The starting design is an antibody Fv modelled against a bacterial enzyme of folate synthesis, 2-amino-4-hydroxy-6-hydroxymethyldihydropteridine pyrophosphokinase. Structures and outcomes alike come from computation, and none is measured in an assay.

Target: MSEAMEEKNVKEVALSLGSNVGDSYQTLLSSLKDLSRFVDDMKVSSFYRTDPMDMKYQPDFINLVVAGKTSISPDTLLKKVNSVEKKYGRARSIKYGPRTLDIDIILFGSEIVKRDDLVIPHPAFRRRLFVIEPLAEIAPEMKDPVDGKEVHEILKEARARFSNRIEKL

Starting design: VH: QVQLVQSGAEVKKPGSSVKVSCKASGGISRSSFVSWVRQAPGQGLEWMGGIVPVGGIINYAQKFQGRVTITADESTSTAYMELSSLRSEDTAVYYCARNDFVKNFSFAFSIWGQGTMVTVSS VL: DIQMTQSPSTLSASVGDRVTITCRASQSIDKFLAWYQQKPGKAPKLLIYKASSLQSGVPSRFSGSGSGTEFTLTISSLQPDDFATYYCQQYEDSPFTFGGGTKVEIK

In silico complex, binder last:
């Protein structure tokens, strides 16, 4: 008996969060509470620090990743994520510097979405150590639906190719 | 298994200060939220404030603003709570408490220290 | 600050009874509520988080329900180990306030 089509269509999701404006840790923690309203069984990576060497006087970027489950659609998830970002003032600084809060949808089950307003898997995630390192911490066996690679494999490849400074806090 | 070990009981005079320590002796994520909660004899629990050790994010209950200082030493996995200008009504057991966000996100406290009795008397 | 009101303040019950404790918030706290058990001379122990999620190692006779402003802790069949004081706590907004407690006593 296969009842998979009758389930709520629960999918495993991964979200990447970043902030480097004001109290970045507080912003990230508050946004995690908001995300937990629609992401179930939520696991949260450690905080990671990325050196903003290309912009003088900019605070360190603080990043983390969330993995969990959801029964809402990718479109609905995008709307809810955007609402959380807006709550924390997603606005550019005068110098294109600090960001209040960015949230990216990295993975959504095995879905591949290619639209102007939504691309899943996130197109840059495979080259971003500040995404892959935290994601591997909490969900190393999660798969990229494009090529079937698990996150721990993606991390091994990314570490060989990229040397961005990243510190697990 | 994470354990929180607090400093020993203290007897203080009114007007003085007390500093209570809370060490994670089993190892913890430095990204966890550490809170201080007190309980006067025969009374309920009262949240005082908390800190995220790695970020130094500090929140105080309004009632204690100006009298409480919460700090952390990341190198020793130890949080501190200092309460100044002590009064007899500050006589209480002081607990530290936390959760590990990596396993289960919440601000609910899954791990508690054993408590530190602070007695304020003339 | 968000005030948390627990009722009853004291409850007498026998082993095997179904016990219900309620907690009301002065404003919506969504599901961001925890329940703790405390025995004399001991630190509190987390039972329930996010209103209804059972903490690891807590017996299944404990359950939580509610959202918004009204919440309930239920012990389906009271055991000798369950005579204790119970506290709710909201964690929607700082300060993360506790209810006044409910002492569950042997009848």
């Amino acid at each position: 008996m296969s009842e998979a089509m009758e389930e709520k269509n629960v999918k495993e999701v991964a979200l990447s969060l970043g902030s480097n404006v004001g109290d970045s840790y507080q912003t990230l923690l508050s946004s995690l509470k908001d995300l937990s309203r629609f992401v179930d069984d939520m696991k949260v990576s450690s905080f990671y620090r990325t050196d903003p060497m290309d912009m003088k006087y900019q605070p360190d970027f603080i990043n983390l990743v969330v993995a969990g489950k959801t029964s809402i659609s990718p479109d609905t998830l995008l709307k809810k994520v955007n609402s959380v970002e807006k709550k924390y003032g997603r606005a550019r600084s005068i110098k294109y510097g600090p960001r209040t809060l960015d949230i990216d949808i990295i993975l959504f089950g095995s879905e591949i979405v290619k639209r102007d307003d939504l691309v899943i898997p996130h197109p840059a995630f495979r080259r971003r150590l500040f995404v892959i390192e935290p994601l591997a911490e909490i969900a190393p066996e999660m798969k990229d639906p494009v090529d079937g690679k698990e996150v721990h494999e993606i991390l091994k490849e990314a570490r060989a190719r990229f040397s961005n400074r990243i510190e697990k806090l | 298994q994470v354990q929180l070990v607090q400093s020993g009981a203290e007897v203080k005079k009114p007007g003085s200060s007390v500093k209570v320590s809370c060490k994670a002796s089993g190892g913890i994520s430095r990204s966890s939220f550490v809170s201080w909660v007190r309980q006067a004899p025969g009374q309920g629990l009262e949240w005082m404030g908390g800190i995220v050790p790695v970020g130094g994010i500090i929140n105080y209950a309004q009632k204690f603003q100006g009298r409480v200082t919460i700090t952390a030493d990341e190198s020793t996995s130890t949080a501190y709570m200092e309460l100044s200008s002590l009064r007899s009504e500050d006589t209480a057991v002081y607990y530290c408490a936390r959760n590990d966000f990596v396993k289960n996100f919440s601000f609910a406290f899954s791990i508690w220290g054993q408590g530190t009795m602070v007695t304020v008397s003339s | 600050d968000i005030q948390m009101t627990q009722s009853p303040s004291t409850l007498s019950a026998s082993v095997g009874d179904r016990v219900t404790i309620t907690c009301r918030a002065s404003q919506s706290i969504d599901k961001f509520l925890a329940w703790y058990q405390q025995k004399p001379g001991k630190a509190p122990k987390l039972l329930i988080y996010k209103a209804s999620s059972l903490q690891s190692g807590v017996p299944s006779r404990f359950s939580g329900s509610g959202s918004g402003t009204e919440f309930t802790l239920t012990i389906s069949s009271l055991q000798p180990d369950d005579f204790a004081t119970y506290y709710c706590q909201q964690y929607e907004d700082s300060p993360f306030t506790f209810g006044g407690g409910t002492k569950v006593e042997i009848k």

Numbering runs sequentially along each chain, without an antibody numbering scheme. Residues marked heavy or light belong to the binder, and all others to the target.

The heavy chain supplies mostly nonpolar contacts. Heavy Phe105 nestles against helical Leu32 and loop residues Met42 and Val44, while heavy Val52, Phe101 and Phe107 gather around Leu29. Heavy Arg30, Ser31, Val54 and Ile57 cover a patch formed by Tyr25, Gln26, Phe47 and Leu169. The light chain meets the helix's polar side, where light Asp30 and Glu92 pair with Arg37, and light Glu92 also with Lys33. Each round is judged against the incumbent, the best design so far.

In round 1, what consequence does heavy G55D/F101Y have for binding?

Prediction: Binding becomes much weaker, and the model cannot place the binder reliably. In the incumbent, heavy Gly55 grazes Tyr25 and heavy Phe101 rests on Leu29. Aspartate adds charge and restricts a flexible backbone, while tyrosine brings a hydroxyl to a nonpolar contact. Either could be responsible.

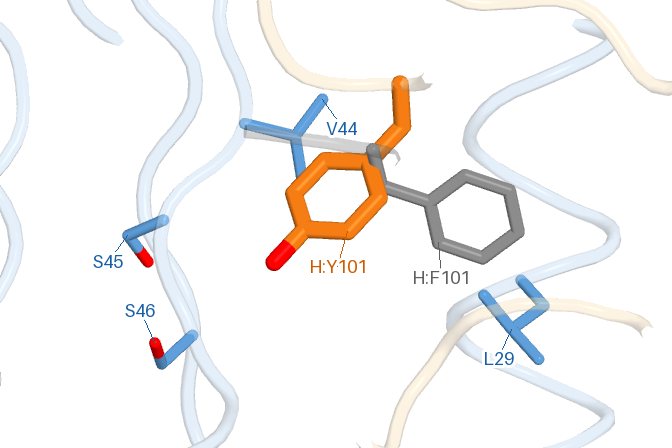
Heavy F101Y near Leu29, Val44, Ser45 and Ser46, with the old side chain gray, the new one orange and target residues blue. Dashes in these pictures mark polar contacts in a single prediction; the discussion ignores those that don't recur across predictions.

For round 2, is binding with heavy N59Y/F105L increased, decreased or unchanged?

Prediction: Sharply decreased, with no dependable pose. Heavy Asn59 has no lasting target contact, whereas heavy Phe105 spans Leu32, Met42 and Val44. Leucine stays hydrophobic but may fill that space poorly, although the new tyrosine could also interfere.

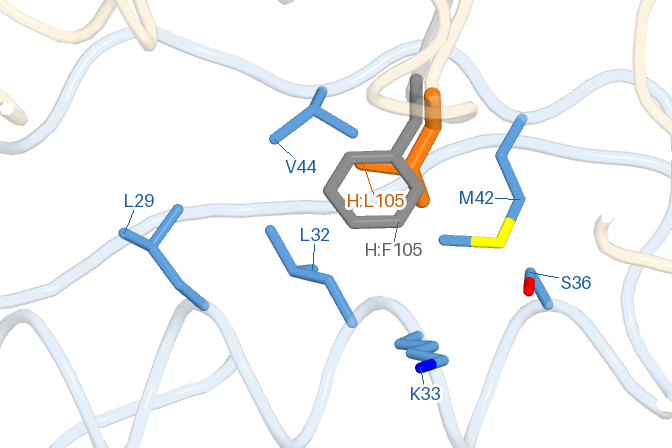
Heavy F105L among Leu29, Leu32, Lys33, Ser36, Met42 and Val44.

Should round 3's heavy R30W/F105K be considered a downgrade from the incumbent?

Prediction: Yes, a large one, leaving the binder's position uncertain. Tryptophan replaces the flexible heavy Arg30 that lies against Leu169 with a rigid ring system. Lysine puts a charge where heavy Phe105 meets hydrophobic side chains, which is plausibly costly.

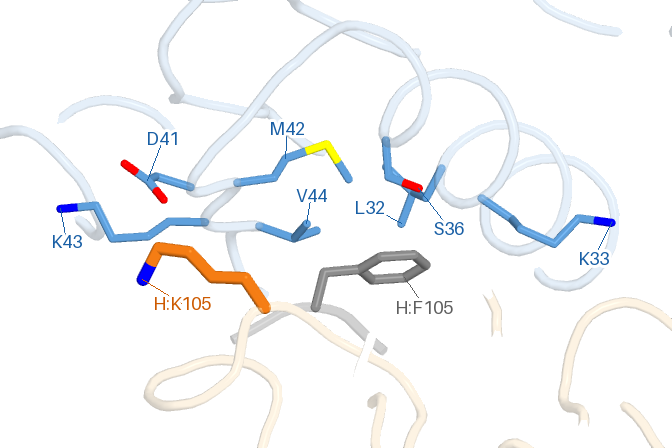
Heavy F105K, overlaid on the earlier design's pose, near Leu32, Met42 and Val44.

A quick check on round 4, heavy G55R with light F32Q: gain, loss or wash?

Prediction: A large loss, and no convincing complex forms. Light Phe32 normally lies against Lys33 and Arg37, whose long side chains suit an aromatic face. Glutamine gives up that face, while arginine at heavy 55 may crowd the loop beside Tyr25.

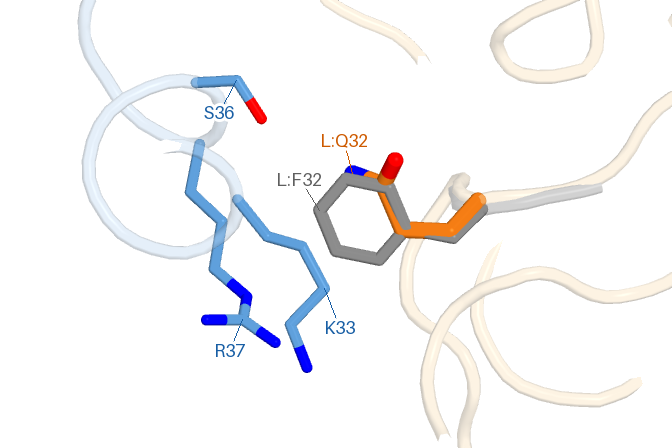
Light F32Q, superimposed on the earlier design's pose, beside Lys33, Ser36 and Arg37.

Suppose round 5 introduces heavy F105H with light E92G. What happens to binding?

Prediction: It probably weakens greatly, and the docking becomes unreliable. Histidine keeps a ring at heavy 105, but a smaller, more polar one. Glycine removes the carboxylate through which light Glu92 pairs with Lys33 and Arg37, so both nonpolar and charged contacts are disturbed together.

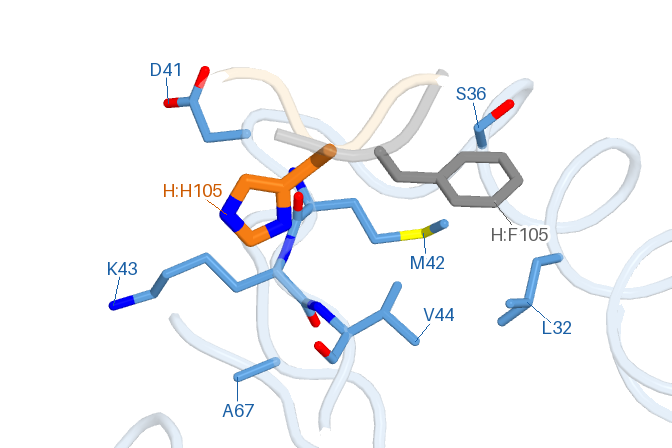
Heavy F105H, set onto the earlier design's pose, with neighbours including Leu32, Met42, Val44 and Ala67.

Does round 6's variant, heavy F105E with light D30Q, hold the target as well as the incumbent?

Prediction: No, far less well, without a trustworthy pose. Glutamate brings charge to the hydrophobic site around heavy 105, and neutral glutamine cannot reproduce light Asp30's salt bridge to Arg37. Their separate costs are unknown.

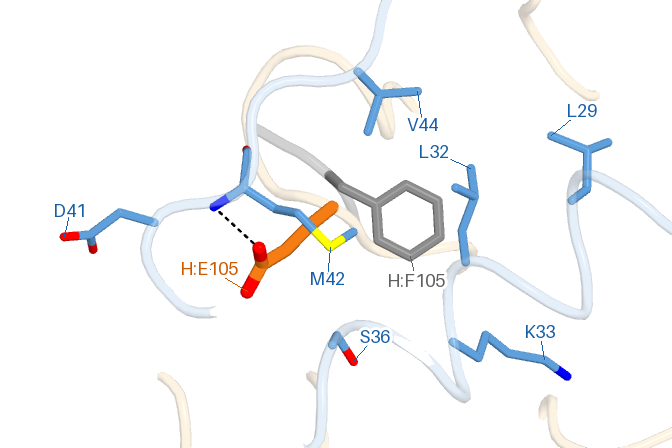
Heavy F105E near Leu29, Leu32, Asp41, Met42 and Val44.

What does heavy F107Y with light F32Q do to binding in round 7?

Prediction: Binding becomes much weaker, and the arrangement is unresolved. Heavy Phe107 touches Leu29, where an added hydroxyl may be unwelcome. Light F32Q again removes the ring beside Lys33 and Arg37, and its recurrence makes it a suspect without isolating it.

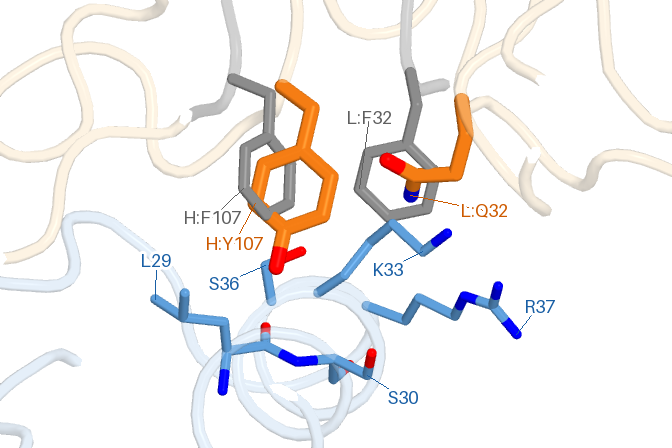
Heavy F107Y and light F32Q with Leu29, Ser30, Lys33, Ser36 and Arg37.

How is round 8, heavy G55S with light F32R, classified: binding increased, decreased or unchanged?

Prediction: Greatly decreased, with no credible placement. Arginine at light 32 would face Lys33 and Arg37, suggesting charge repulsion. Even a small serine could also hurt if the turn near Tyr25 needs glycine at heavy 55.

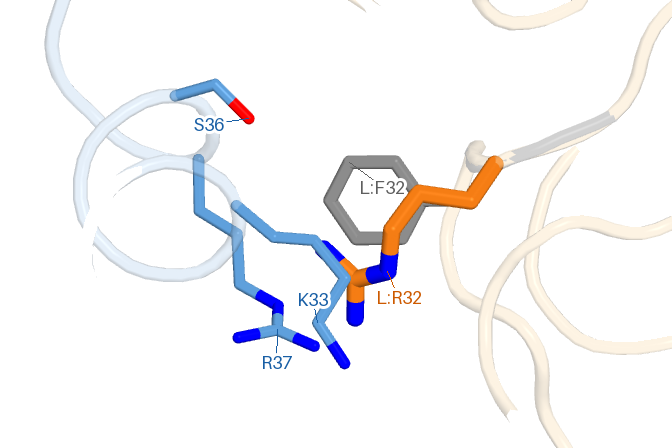
Light F32R, overlaid on the earlier design's pose, beside Lys33, Ser36 and Arg37.

Is heavy F107M with light D30E, in round 9, a downgrade?

Prediction: Yes, a plain downgrade. Methionine at heavy 107 loses the ring's steady contact with Leu29. Light Glu30 keeps the salt bridge to Arg37 and also lies against that side chain, so the lost Leu29 contact seems the likelier cause.

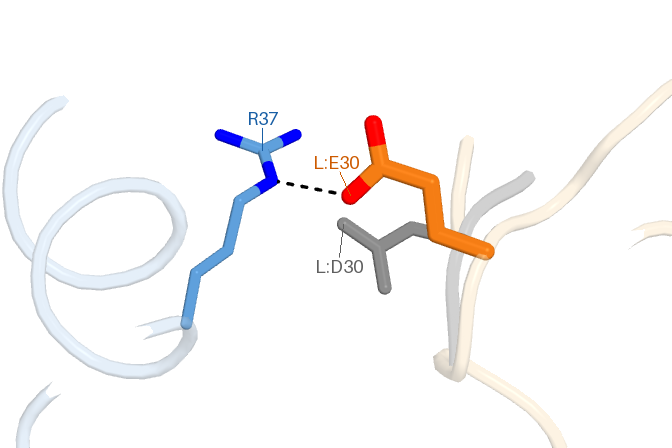
Light D30E beside Arg37.

Gain, loss or wash for heavy S31T/S106T in round 10?

Prediction: A gain, and both mutations enter the incumbent. Heavy Thr31 touches Phe47 as serine did, and its extra methyl group may fit the ring more snugly. Heavy 106 has no regular target contact before or after, so any contribution there is probably indirect.

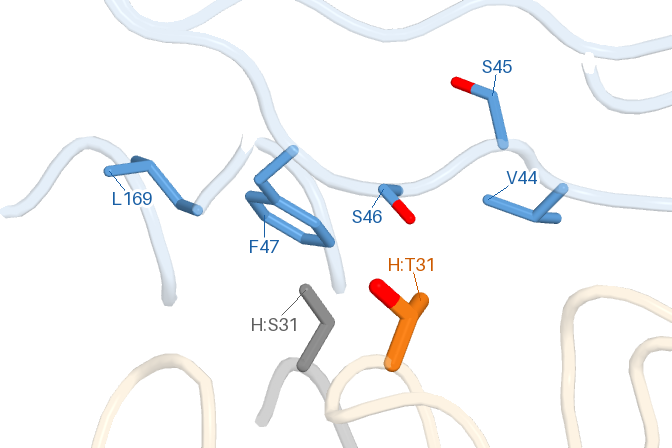
Heavy S31T near Val44, Ser45, Ser46, Phe47 and Leu169.

If round 11 introduces heavy T31A/T106S, what becomes of binding?

Prediction: It probably weakens greatly. Heavy Ala31 still reaches Phe47, but heavy Val54 shifts from Phe47 to Tyr25, and light Tyr91 gains a backbone hydrogen bond to Lys33. Threonine evidently helps at one or both positions, perhaps by steadying the fit around Phe47.

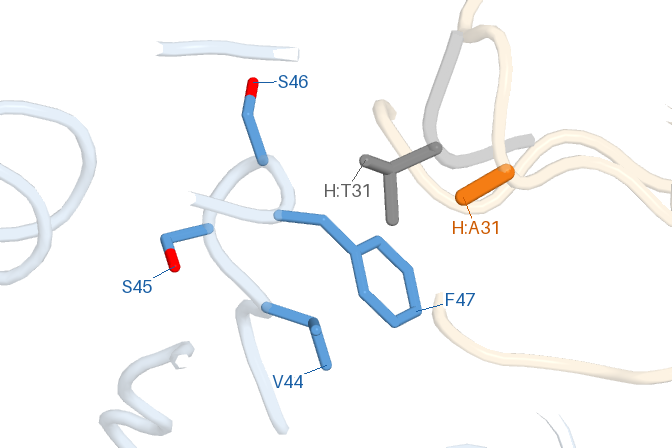
Heavy T31A near Val44, Ser45, Ser46 and Phe47.

With heavy V54I/S110P in round 12, does the binder hold on as well as before?

Prediction: No, it holds less well. Heavy Ile54 keeps valine's contacts with Phe47 and Leu169 and adds Tyr25. Heavy 110 makes no sustained target contact as serine or proline. The contacts leave the loss unexplained.

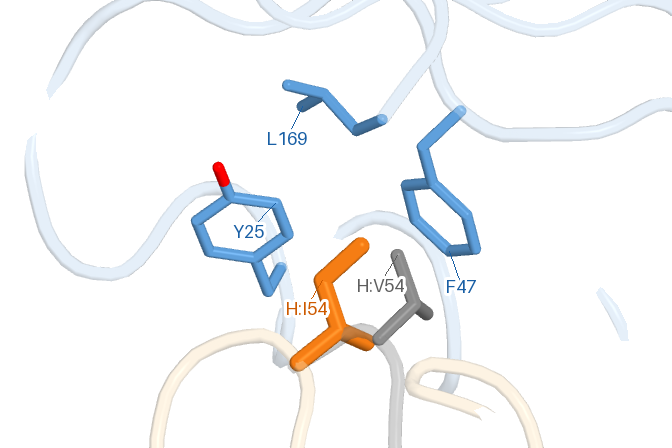
Heavy V54I among Tyr25, Phe47 and Leu169.

What follows for binding from heavy G56N/K103I in round 13?

Prediction: Binding becomes stronger, and both mutations are kept. Heavy 56 still lacks a steady contact, and heavy 103 only brushes Lys43 either way. Elsewhere, heavy Thr31 gains contact with Ser46, and heavy Phe101 with Val44. Removing a positive charge near Lys43 may let the loop settle closer, though neither mutation is tested alone.

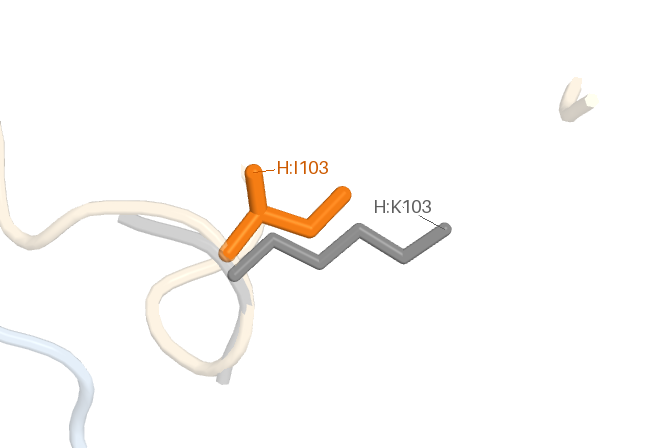
Heavy K103I, with no target residue near enough to be drawn.

In round 14, does heavy V102A/S110P leave binding increased, decreased or unchanged?

Prediction: Increased, and the pair joins the incumbent. Heavy Ala102 skims Lys43, Val44 and Ile138 as valine did, but no longer Glu137, and heavy Pro110 has no steady contact. Light Glu92 regains its salt bridge to Lys33, while heavy Val52 leaves Leu29. A smaller side chain may ease the loop's seating. Proline's presence here also points toward heavy V54I as round 12's problem, though the backgrounds differ.

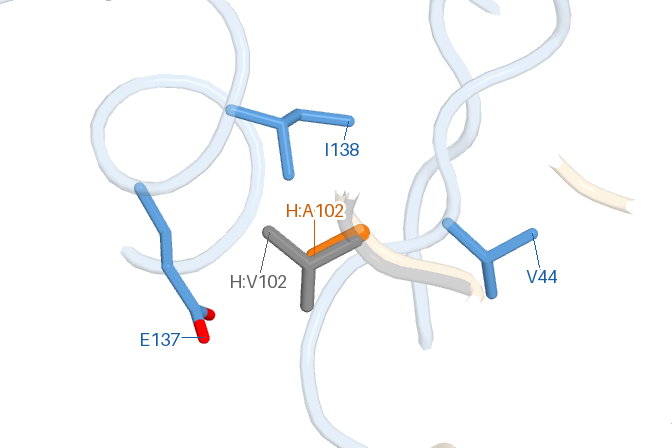
Heavy V102A near Val44, Glu137 and Ile138.

The best design overall is this one, carrying heavy S31T/G56N/V102A/K103I/S106T/S110P. It is predicted to bind far better than the start, with a confidently modelled interface.

Final design: VH: QVQLVQSGAEVKKPGSSVKVSCKASGGISRTSFVSWVRQAPGQGLEWMGGIVPVGNIINYAQKFQGRVTITADESTSTAYMELSSLRSEDTAVYYCARNDFAINFTFAFPIWGQGTMVTVSS VL: DIQMTQSPSTLSASVGDRVTITCRASQSIDKFLAWYQQKPGKAPKLLIYKASSLQSGVPSRFSGSGSGTEFTLTISSLQPDDFATYYCQQYEDSPFTFGGGTKVEIK

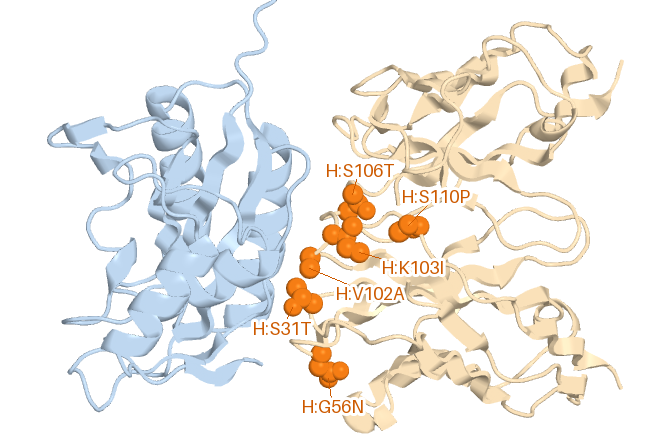
The whole final complex, with the target pale blue, the binder pale orange and side chains that differ from the start as orange spheres.

What does this target want from a binder?

The predictions favor phenylalanines at heavy 101, 105 and 107 around Leu29. Heavy Phe105 also covers Leu32, Met42 and Val44, and the backbones of heavy 101 and 105 hydrogen-bond to those of Val44 and Met42, respectively. Near Phe47 and Leu169, they favor compact heavy Thr31 and Val54, alongside heavy Arg30, with heavy Ile57 covering Tyr25 and Gln26. The basic side of the helix suits acidic light Asp30 and Glu92 and aromatic light Phe32, while light Lys50 engages Ser36 and Asp40.

They disfavor replacing those aromatic rings, especially with polar or charged groups, removing the light-chain acids, or substituting heavy Gly55, although every such mutation is tested with a partner. The predicted gains come from changes at the margins that leave this core in place.